Interviewer: The target is the transposase zinc-ribbon domain-containing protein from Reyranella soli: MEQELNRRTREALAMFADEVSAHRYLERVLWPDGVRCPRCRSGSRVRKLNGASTRAGTYKCYGCRKMFSLLHGTVMSSSHVPAHKWLQAIYLTDGGTRPMRPYHLHRILDVSFKTASSMMRRICEE

The starting nanobody is: QVQLQESGGGLVQPGGSLRLSCAASGSTSSILRMGWYRQAPGKQRELVAAIFAFGSTNYADSVKGRFTISRDNAKNTVYLQMNSLKPEDTAVYYCTARSLSGSGLYWGQGTQVTVSS

In silico complex, binder last:
């Protein structure tokens, strides 16, 4: 347990180290054919919002005049936890030989115990 | 949506080998991890092997050195090569996938592996 957990923790922290890299990865895998509005499916009328008052990963469809998030439709949706920490959490709670504990996860991710528990519940659907 | 189709299970003598295959179809670009879990009668389901999109792998201690997980990215297929099989490996083996979108976790229907004289 401890040796496997230590190895996988180092891997998670290295692979998903920062929010910019996490968003680029998610754009590539969630939108392999480019961003499209989830409502009207337009690709040409969609712009990424980069303003200082805009949360990262926010887009606007000018055809539907609605904003949407890169993370919509994922386990990470409607969360204040950064995407790179979500990816670390998914990696650490999935594919291990023993169940991840919220006590360990909250320390690894530097989030509250309640936050880690909530994230794990959403990842594991328990 | 992701669909998983398993093949390769069967009956084999102790010491023998089997190769399991699992083909993924549908929205496969968002798959972070594929892998194999198994469940023997009267036991809890356990991880056998996992392979992540970036190549990292993980194995249960009971199968290390005997089982190898691998992936053919062109076919969206993972394989579990099972060597030196023991009666304790008898179980239903399930292919699983963790996707970053949609429902998140997908399971195949399972394939029986029986190791017996």
């Amino acid at each position: 347990m401890e040796q496997e957990l230590n190895r996988r923790t180092r891997e998670a922290l290295a692979m998903f180290a920062d929010e910019v890299s996490a968003h680029r990865y998610l754009e590539r895998v969630l939108w392999p054919d480019g961003v499209r509005c989830p409502r009207c499916r337009s690709g040409s009328r969609v712009r990424k919002l980069n303003g200082a008052s805009t949360r990262a990963g926010t887009y606007k469809c000018y055809g539907c005049r609605k904003m949407f998030s890169l993370l919509h439709g994922t386990v990470m949706s409607s969360s204040h936890v950064p995407a790179h920490k979500w990816l670390q959490a998914i990696y650490l709670t999935d594919g291990g030989t023993r169940p991840m504990r919220p006590y360990h996860l909250h320390r690894i991710l530097d989030v509250s115990f309640k936050t880690a528990s909530s994230m794990m519940r959403r990842i594991c659907e328990e | 949506q992701v669909q998983l189709q398993e093949s390769g299970g069967g009956l084999v003598q102790p010491g023998g080998s089997l190769r399991l295959s699992c083909a993924a179809s549908g929205s496969t670009s968002s798959i972070l991890r594929m892998g194999w879990y198994r469940q023997a009668p009267g036991k809890q389901r356990e991880l056998v092997a996992a392979i992540f999109a970036f190549g990292s792998t993980n194995y249960a201690d009971s199968v290390k050195g005997r089982f190898t997980i691998s992936r053919d990215n062109a076919k969206n297929t993972v394989y579990l090569q099972m060597n030196s099989l023991k009666p304790e490996d008898t179980a239903v083996y399930y292919c699983t996938a963790r996707s970053l979108s949609g429902s998140g976790l997908y399971w195949g229907q399972g394939t029986q592996v029986t190791v017996s004289s």

Designer: All structures and binding outcomes discussed here are computed predictions, not measurements.

Interviewer: Numbering each chain sequentially, the first trial makes S30→V and L32→W in the binder's CDR1. S30 grazes target V29 and L30, while L32 rests on target I90. What happens?

Designer: Predicted affinity is lower, so the starting sequence remains the working design. V30 meets target L30, and W32 spreads across target F16, Y25, L87, I90 and Y91. However, binder R98 and L100 lose hydrophobic contacts, so the large ring may crowd its neighbours.

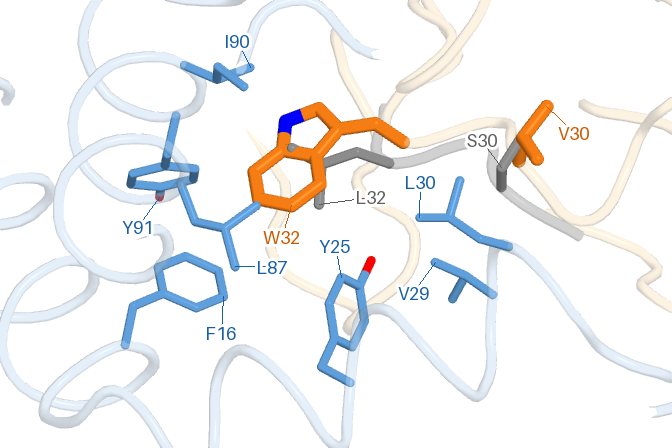
L32→W and S30→V near target Y25, L30 and I90, with old side chains gray, new ones orange and target residues blue. In every panel, a dashed line is a polar contact in that particular model; the description keeps to bonds found in a majority of the models.

Interviewer: What about G102→S with S103→P in CDR3? G102 shares a backbone hydrogen bond with target G73, and S103 brushes target E125.

Designer: The pair is predicted to be neutral and is not kept. P103 lies against target E125 and E126, perhaps offsetting the G73 bond, which S102 lacks.

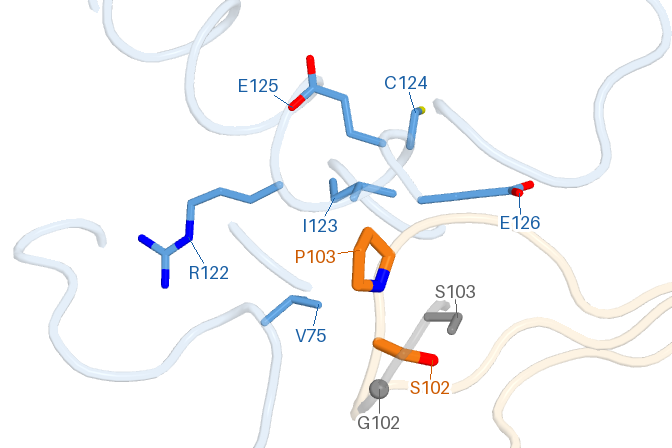
S103→P and G102→S near target V75, E125 and E126.

Interviewer: Binder S29, in CDR1, hydrogen-bonds to the backbone of target V29 and touches target P32. How does S29→I fare?

Designer: Computed binding drops sharply, and serine stays. Isoleucine cannot form that bond and only skims target V29 and L30. Binder F54 also leaves target M15 and F16, suggesting that the branched side chain disturbs how the loops sit.

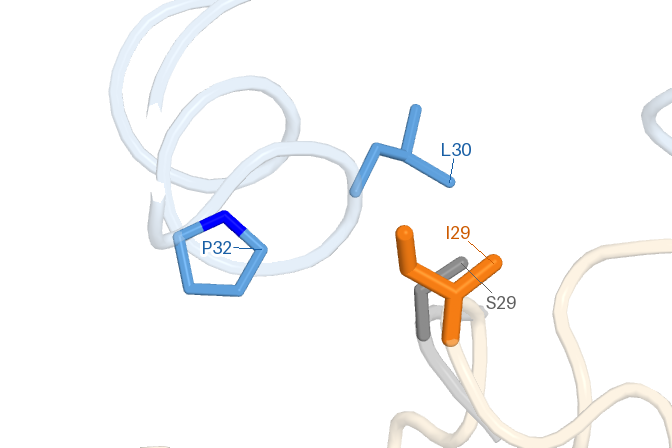
S29→I beside target L30 and P32.

Interviewer: In CDR2, S56 hydrogen-bonds to target E11 and Y91. What does S56→D do?

Designer: It is predicted to be deleterious and is dropped. Aspartate finds no lasting partner, probably because E11 repels its negative charge.

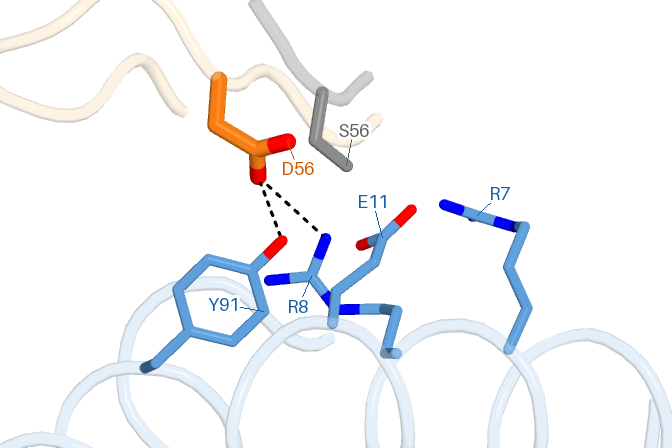
S56→D near target R7, E11 and Y91.

Interviewer: Next come S30→L in CDR1 and T57→L in CDR2. The serine sits lightly against target V29 and L30, the threonine against target R7.

Designer: This is expected to be a weaker binder, so neither is adopted. Both leucines make only glancing contact, the binder shifts, and its R33 loses a salt bridge to target D94. The added bulk seems to gain little, though either replacement could be responsible.

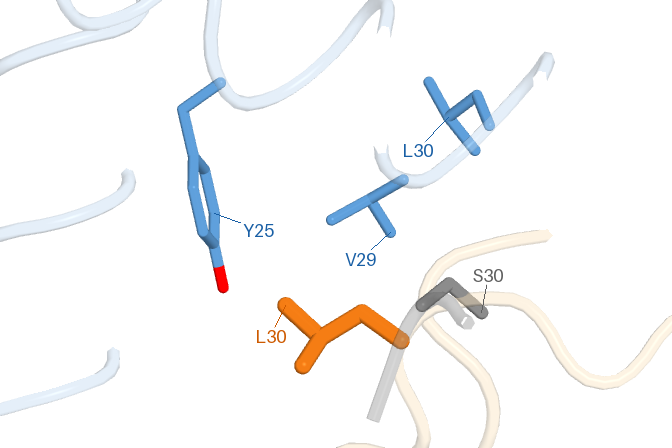
S30→L beside target Y25, V29 and L30.

Interviewer: Suppose that bridging CDR1 residue changes, R33→H, along with L100→S in CDR3, where leucine contacts target Y25 and L87?

Designer: Predicted affinity holds steady, and the working design is unchanged. In a shifted pose, H33 hydrogen-bonds to target D94, while S100 touches target T74 and bonds backbone to backbone with target V75. These polar contacts may compensate for those lost.

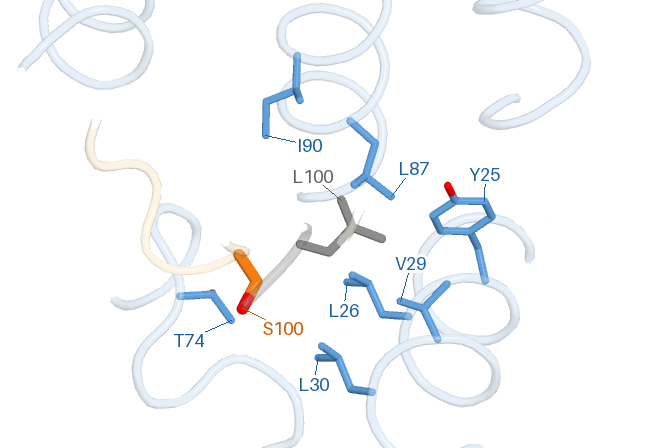
L100→S among target Y25, T74 and L87.

Interviewer: And S29→A alone, removing the hydroxyl from the serine that contacts target V29 and P32?

Designer: Computed binding goes down, though less than with isoleucine, and alanine is set aside. It keeps only a faint touch on target V29. With no other contacts changing, the serine's own interactions appear useful here.

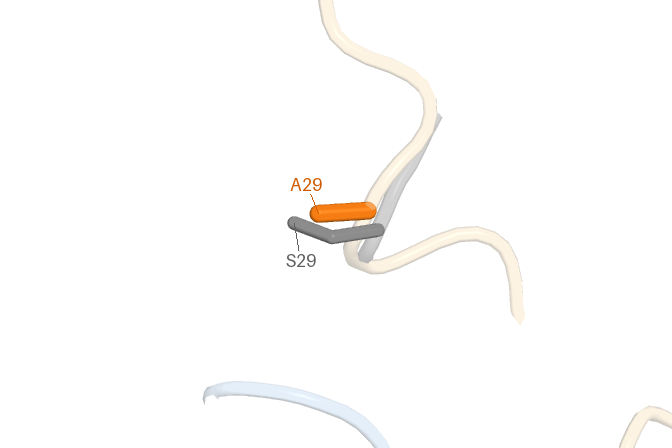
S29→A, with no target residue close enough to be drawn.

Interviewer: Now S29→T accompanies N58→W in CDR2. Besides those serine contacts, this involves N58's hydrogen bonds to target E4, R7 and the G95 backbone.

Designer: The pair is predicted to destabilize the complex severely and is discarded. Neither new residue makes firm contact. The binder moves, and its framework L47 comes away from target G96 and T97. Tryptophan may fit asparagine's polar niche poorly, but threonine could contribute too.

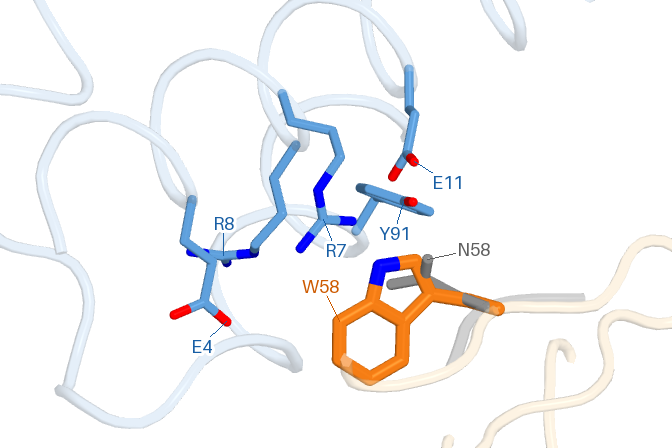
N58→W near target E4, R7, E11 and Y91.

Interviewer: What of S29→P with S56→A, replacing the serines that bond to target V29 and to target E11 and Y91?

Designer: Computed binding is about the same, and neither is retained. P29 brushes target V29 and L30, and A56 brushes target M15 and Y91. A new bond from binder A53's backbone to target Y25 may compensate. Serine 29 therefore seems dispensable in some settings.

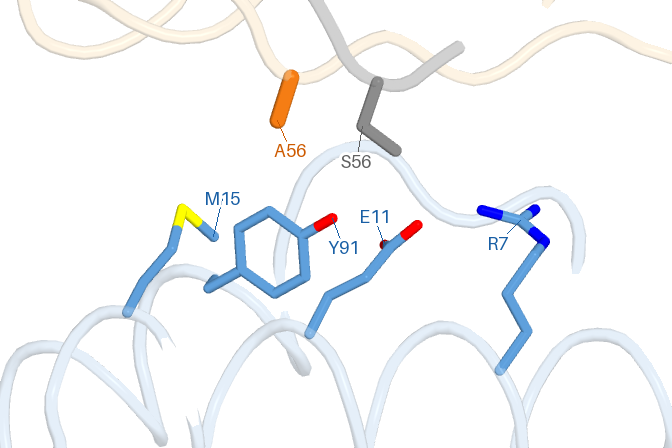
S56→A near target E11, M15 and Y91.

Interviewer: Back in CDR3, the trial is S101→T with G102→R. S101 grazes target L30, G73 and T74, and G102 has its backbone bond to G73.

Designer: Predicted affinity is higher, and both enter the working design. R102 preserves the bond and leans on target T74, while T101 remains in light contact. Binder L100 gains a backbone bond to target V75. A better-seated loop may outweigh the like charge of target R122 near R102, although binder S56 also loses its bond to target E11.

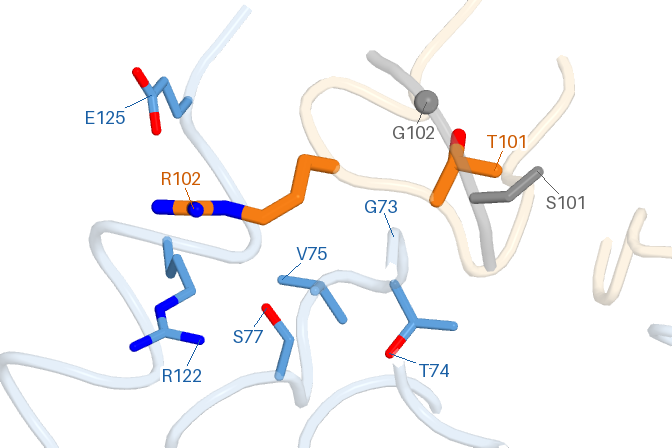
G102→R and S101→T near target G73, T74, V75 and R122.

Interviewer: On that background, how about F52→Y with N58→W in CDR2? F52 lies against target Y91, and N58 bonds to target E4, R7 and G95.

Designer: This is expected to be a much weaker binder and is not kept. Y52 still meets Y91, and W58 hydrogen-bonds to target E11 and Y91, but the asparagine's bonds vanish. Binder L47 again loses target G96 and T97. The repeated pattern points toward tryptophan, though it is never tested alone.

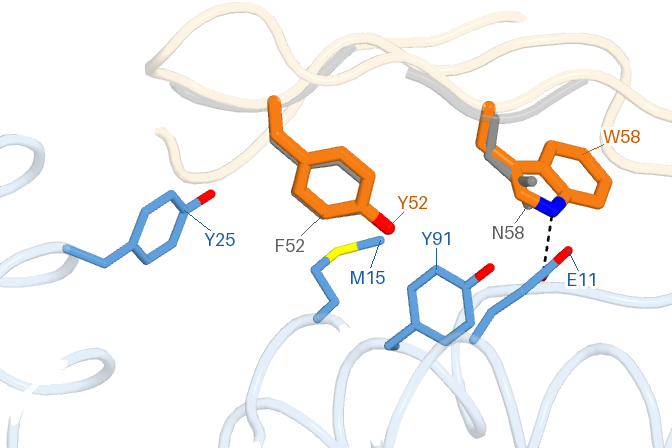
N58→W and F52→Y near target E11, M15, Y25 and Y91.

Interviewer: What happens with L32→N, at the CDR1 position resting on target I90?

Designer: It is predicted to be beneficial and joins the working design. N32 hydrogen-bonds to target Y25, suggesting that a compact polar group suits the tyrosine's hydroxyl. Binder R102 also forms a salt bridge with target E125, and S103 bonds to the target E126 backbone. The gain comes despite binder S29 losing its contacts.

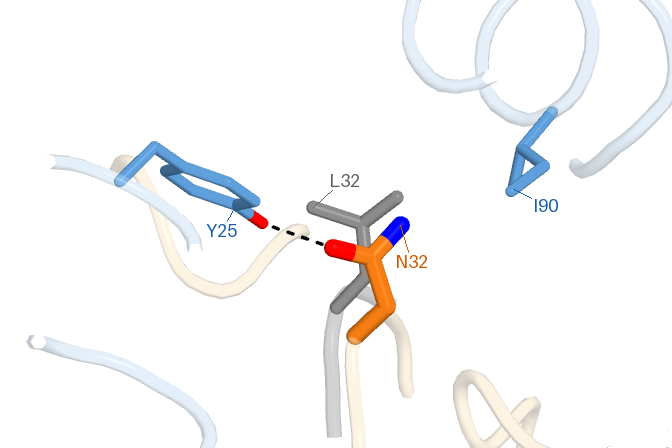
L32→N beside target Y25 and I90.

Interviewer: Then S30→G in CDR1 with S56→A in CDR2? S30 skims target V29 and L30, and S56 now bonds only to target Y91.

Designer: Computed binding goes up, and both are carried forward. G30 makes a backbone hydrogen bond with target V29, perhaps because glycine lets the loop approach closely. A56 nestles against the Y91 ring, and binder S29 regains target P32. The replacements' separate shares are unknown.

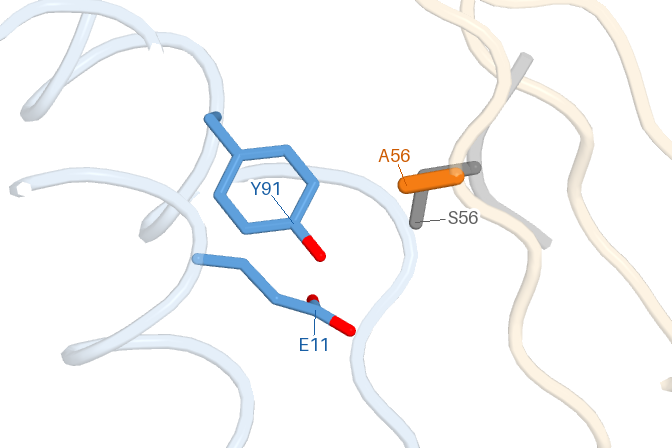
S56→A beside target E11 and Y91.

Interviewer: Consider G30→K in CDR1 with S103→A in CDR3. G30 has that bond to target V29, and S103 bonds to the backbone of target R122 and E125.

Designer: The pair is predicted to destabilize the complex, so the working design stands. K30 touches target L30 and A103 touches target E125, but the hydrogen bonds disappear. Simple contact seems a poor substitute for them.

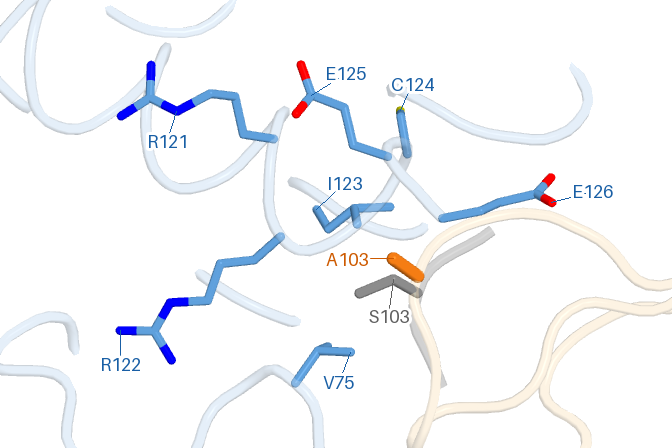
S103→A near target R122, C124 and E125.

Interviewer: What about F52→S in CDR2, where the ring meets target Y91, together with S103→T at the serine bonding to target R122 and E125?

Designer: Predicted affinity falls, and both are left out. T103 keeps the R122 bond and fits against target C124 and E125. S52 has no stable contact, and binder F54 loses target M15 and F16, so removing the ring is the likelier cause.

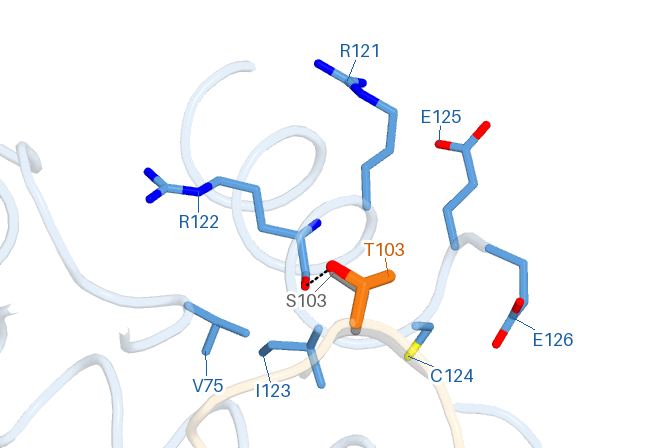
S103→T near target R122, C124 and E125.

Interviewer: And F52→Y, again opposite target Y91, with R98→K in CDR3? R98 forms a salt bridge with target D94 and bonds to the target I123 backbone.

Designer: The combination is predicted to be deleterious and is not adopted. Y52 keeps Y91 and adds a hydrogen bond to D94, while K98 retains only the I123 bond. The lost salt bridge may matter, but so may the tyrosine, since binder L47 and A56 also lose contacts.

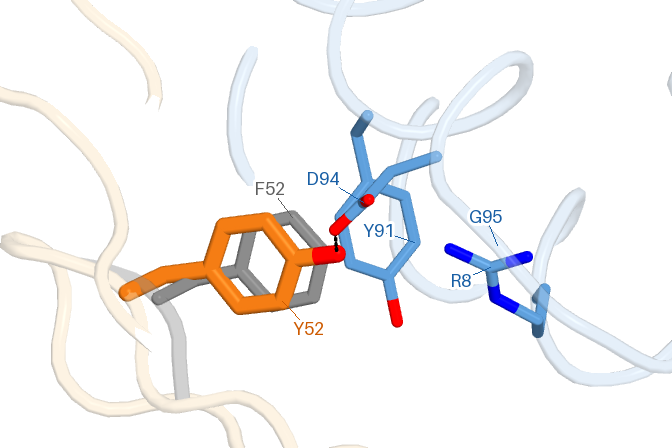
F52→Y near target Y91, D94 and G95.

Interviewer: Which design is best overall?

Designer: The one carrying S30→G, L32→N, S56→A, S101→T and G102→R. Its predicted affinity is far higher than at the start, and its interface is confidently modelled.

Its sequence is: QVQLQESGGGLVQPGGSLRLSCAASGSTSGINRMGWYRQAPGKQRELVAAIFAFGATNYADSVKGRFTISRDNAKNTVYLQMNSLKPEDTAVYYCTARSLTRSGLYWGQGTQVTVSS

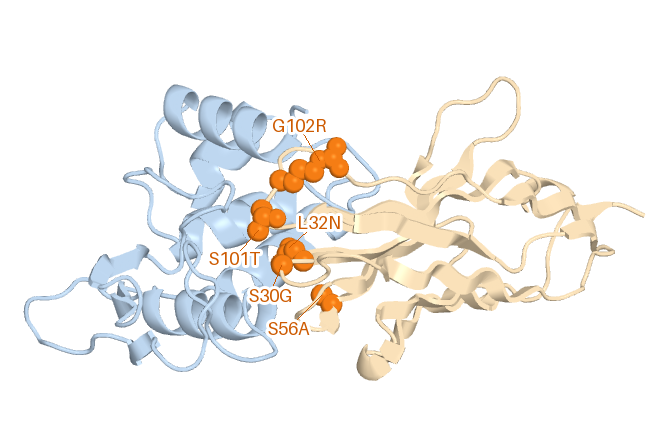
The final complex, with the target pale blue, the binder pale orange and side chains that differ from the start as orange spheres.

Interviewer: So what does this target want from a binder?

Designer: The predictions favor aromatic F52 and F54 against the target's M15, F16, Y25 and Y91 patch, with a small, uncharged residue at binder 56. In CDR1 they favor serine 29 against target P32, glycine 30 bonding to target V29, and asparagine 32 reaching target Y25. Binder arginines 33 and 98 pair with target D94, while N58 and L47 hold the target's G95 to T97 loop. In CDR3, L100 covers target V29, L30 and I90, and S103 and G104 bond to the target's backbone near its C-terminus, with threonine and arginine favored together at 101 and 102.

The predictions argue against isoleucine or alanine at binder 29 and aspartate at 56. Less certainly, since these come paired with other replacements, they disfavor larger residues at 30, tryptophan at 32 or 58, replacing F52, and lysine at 98.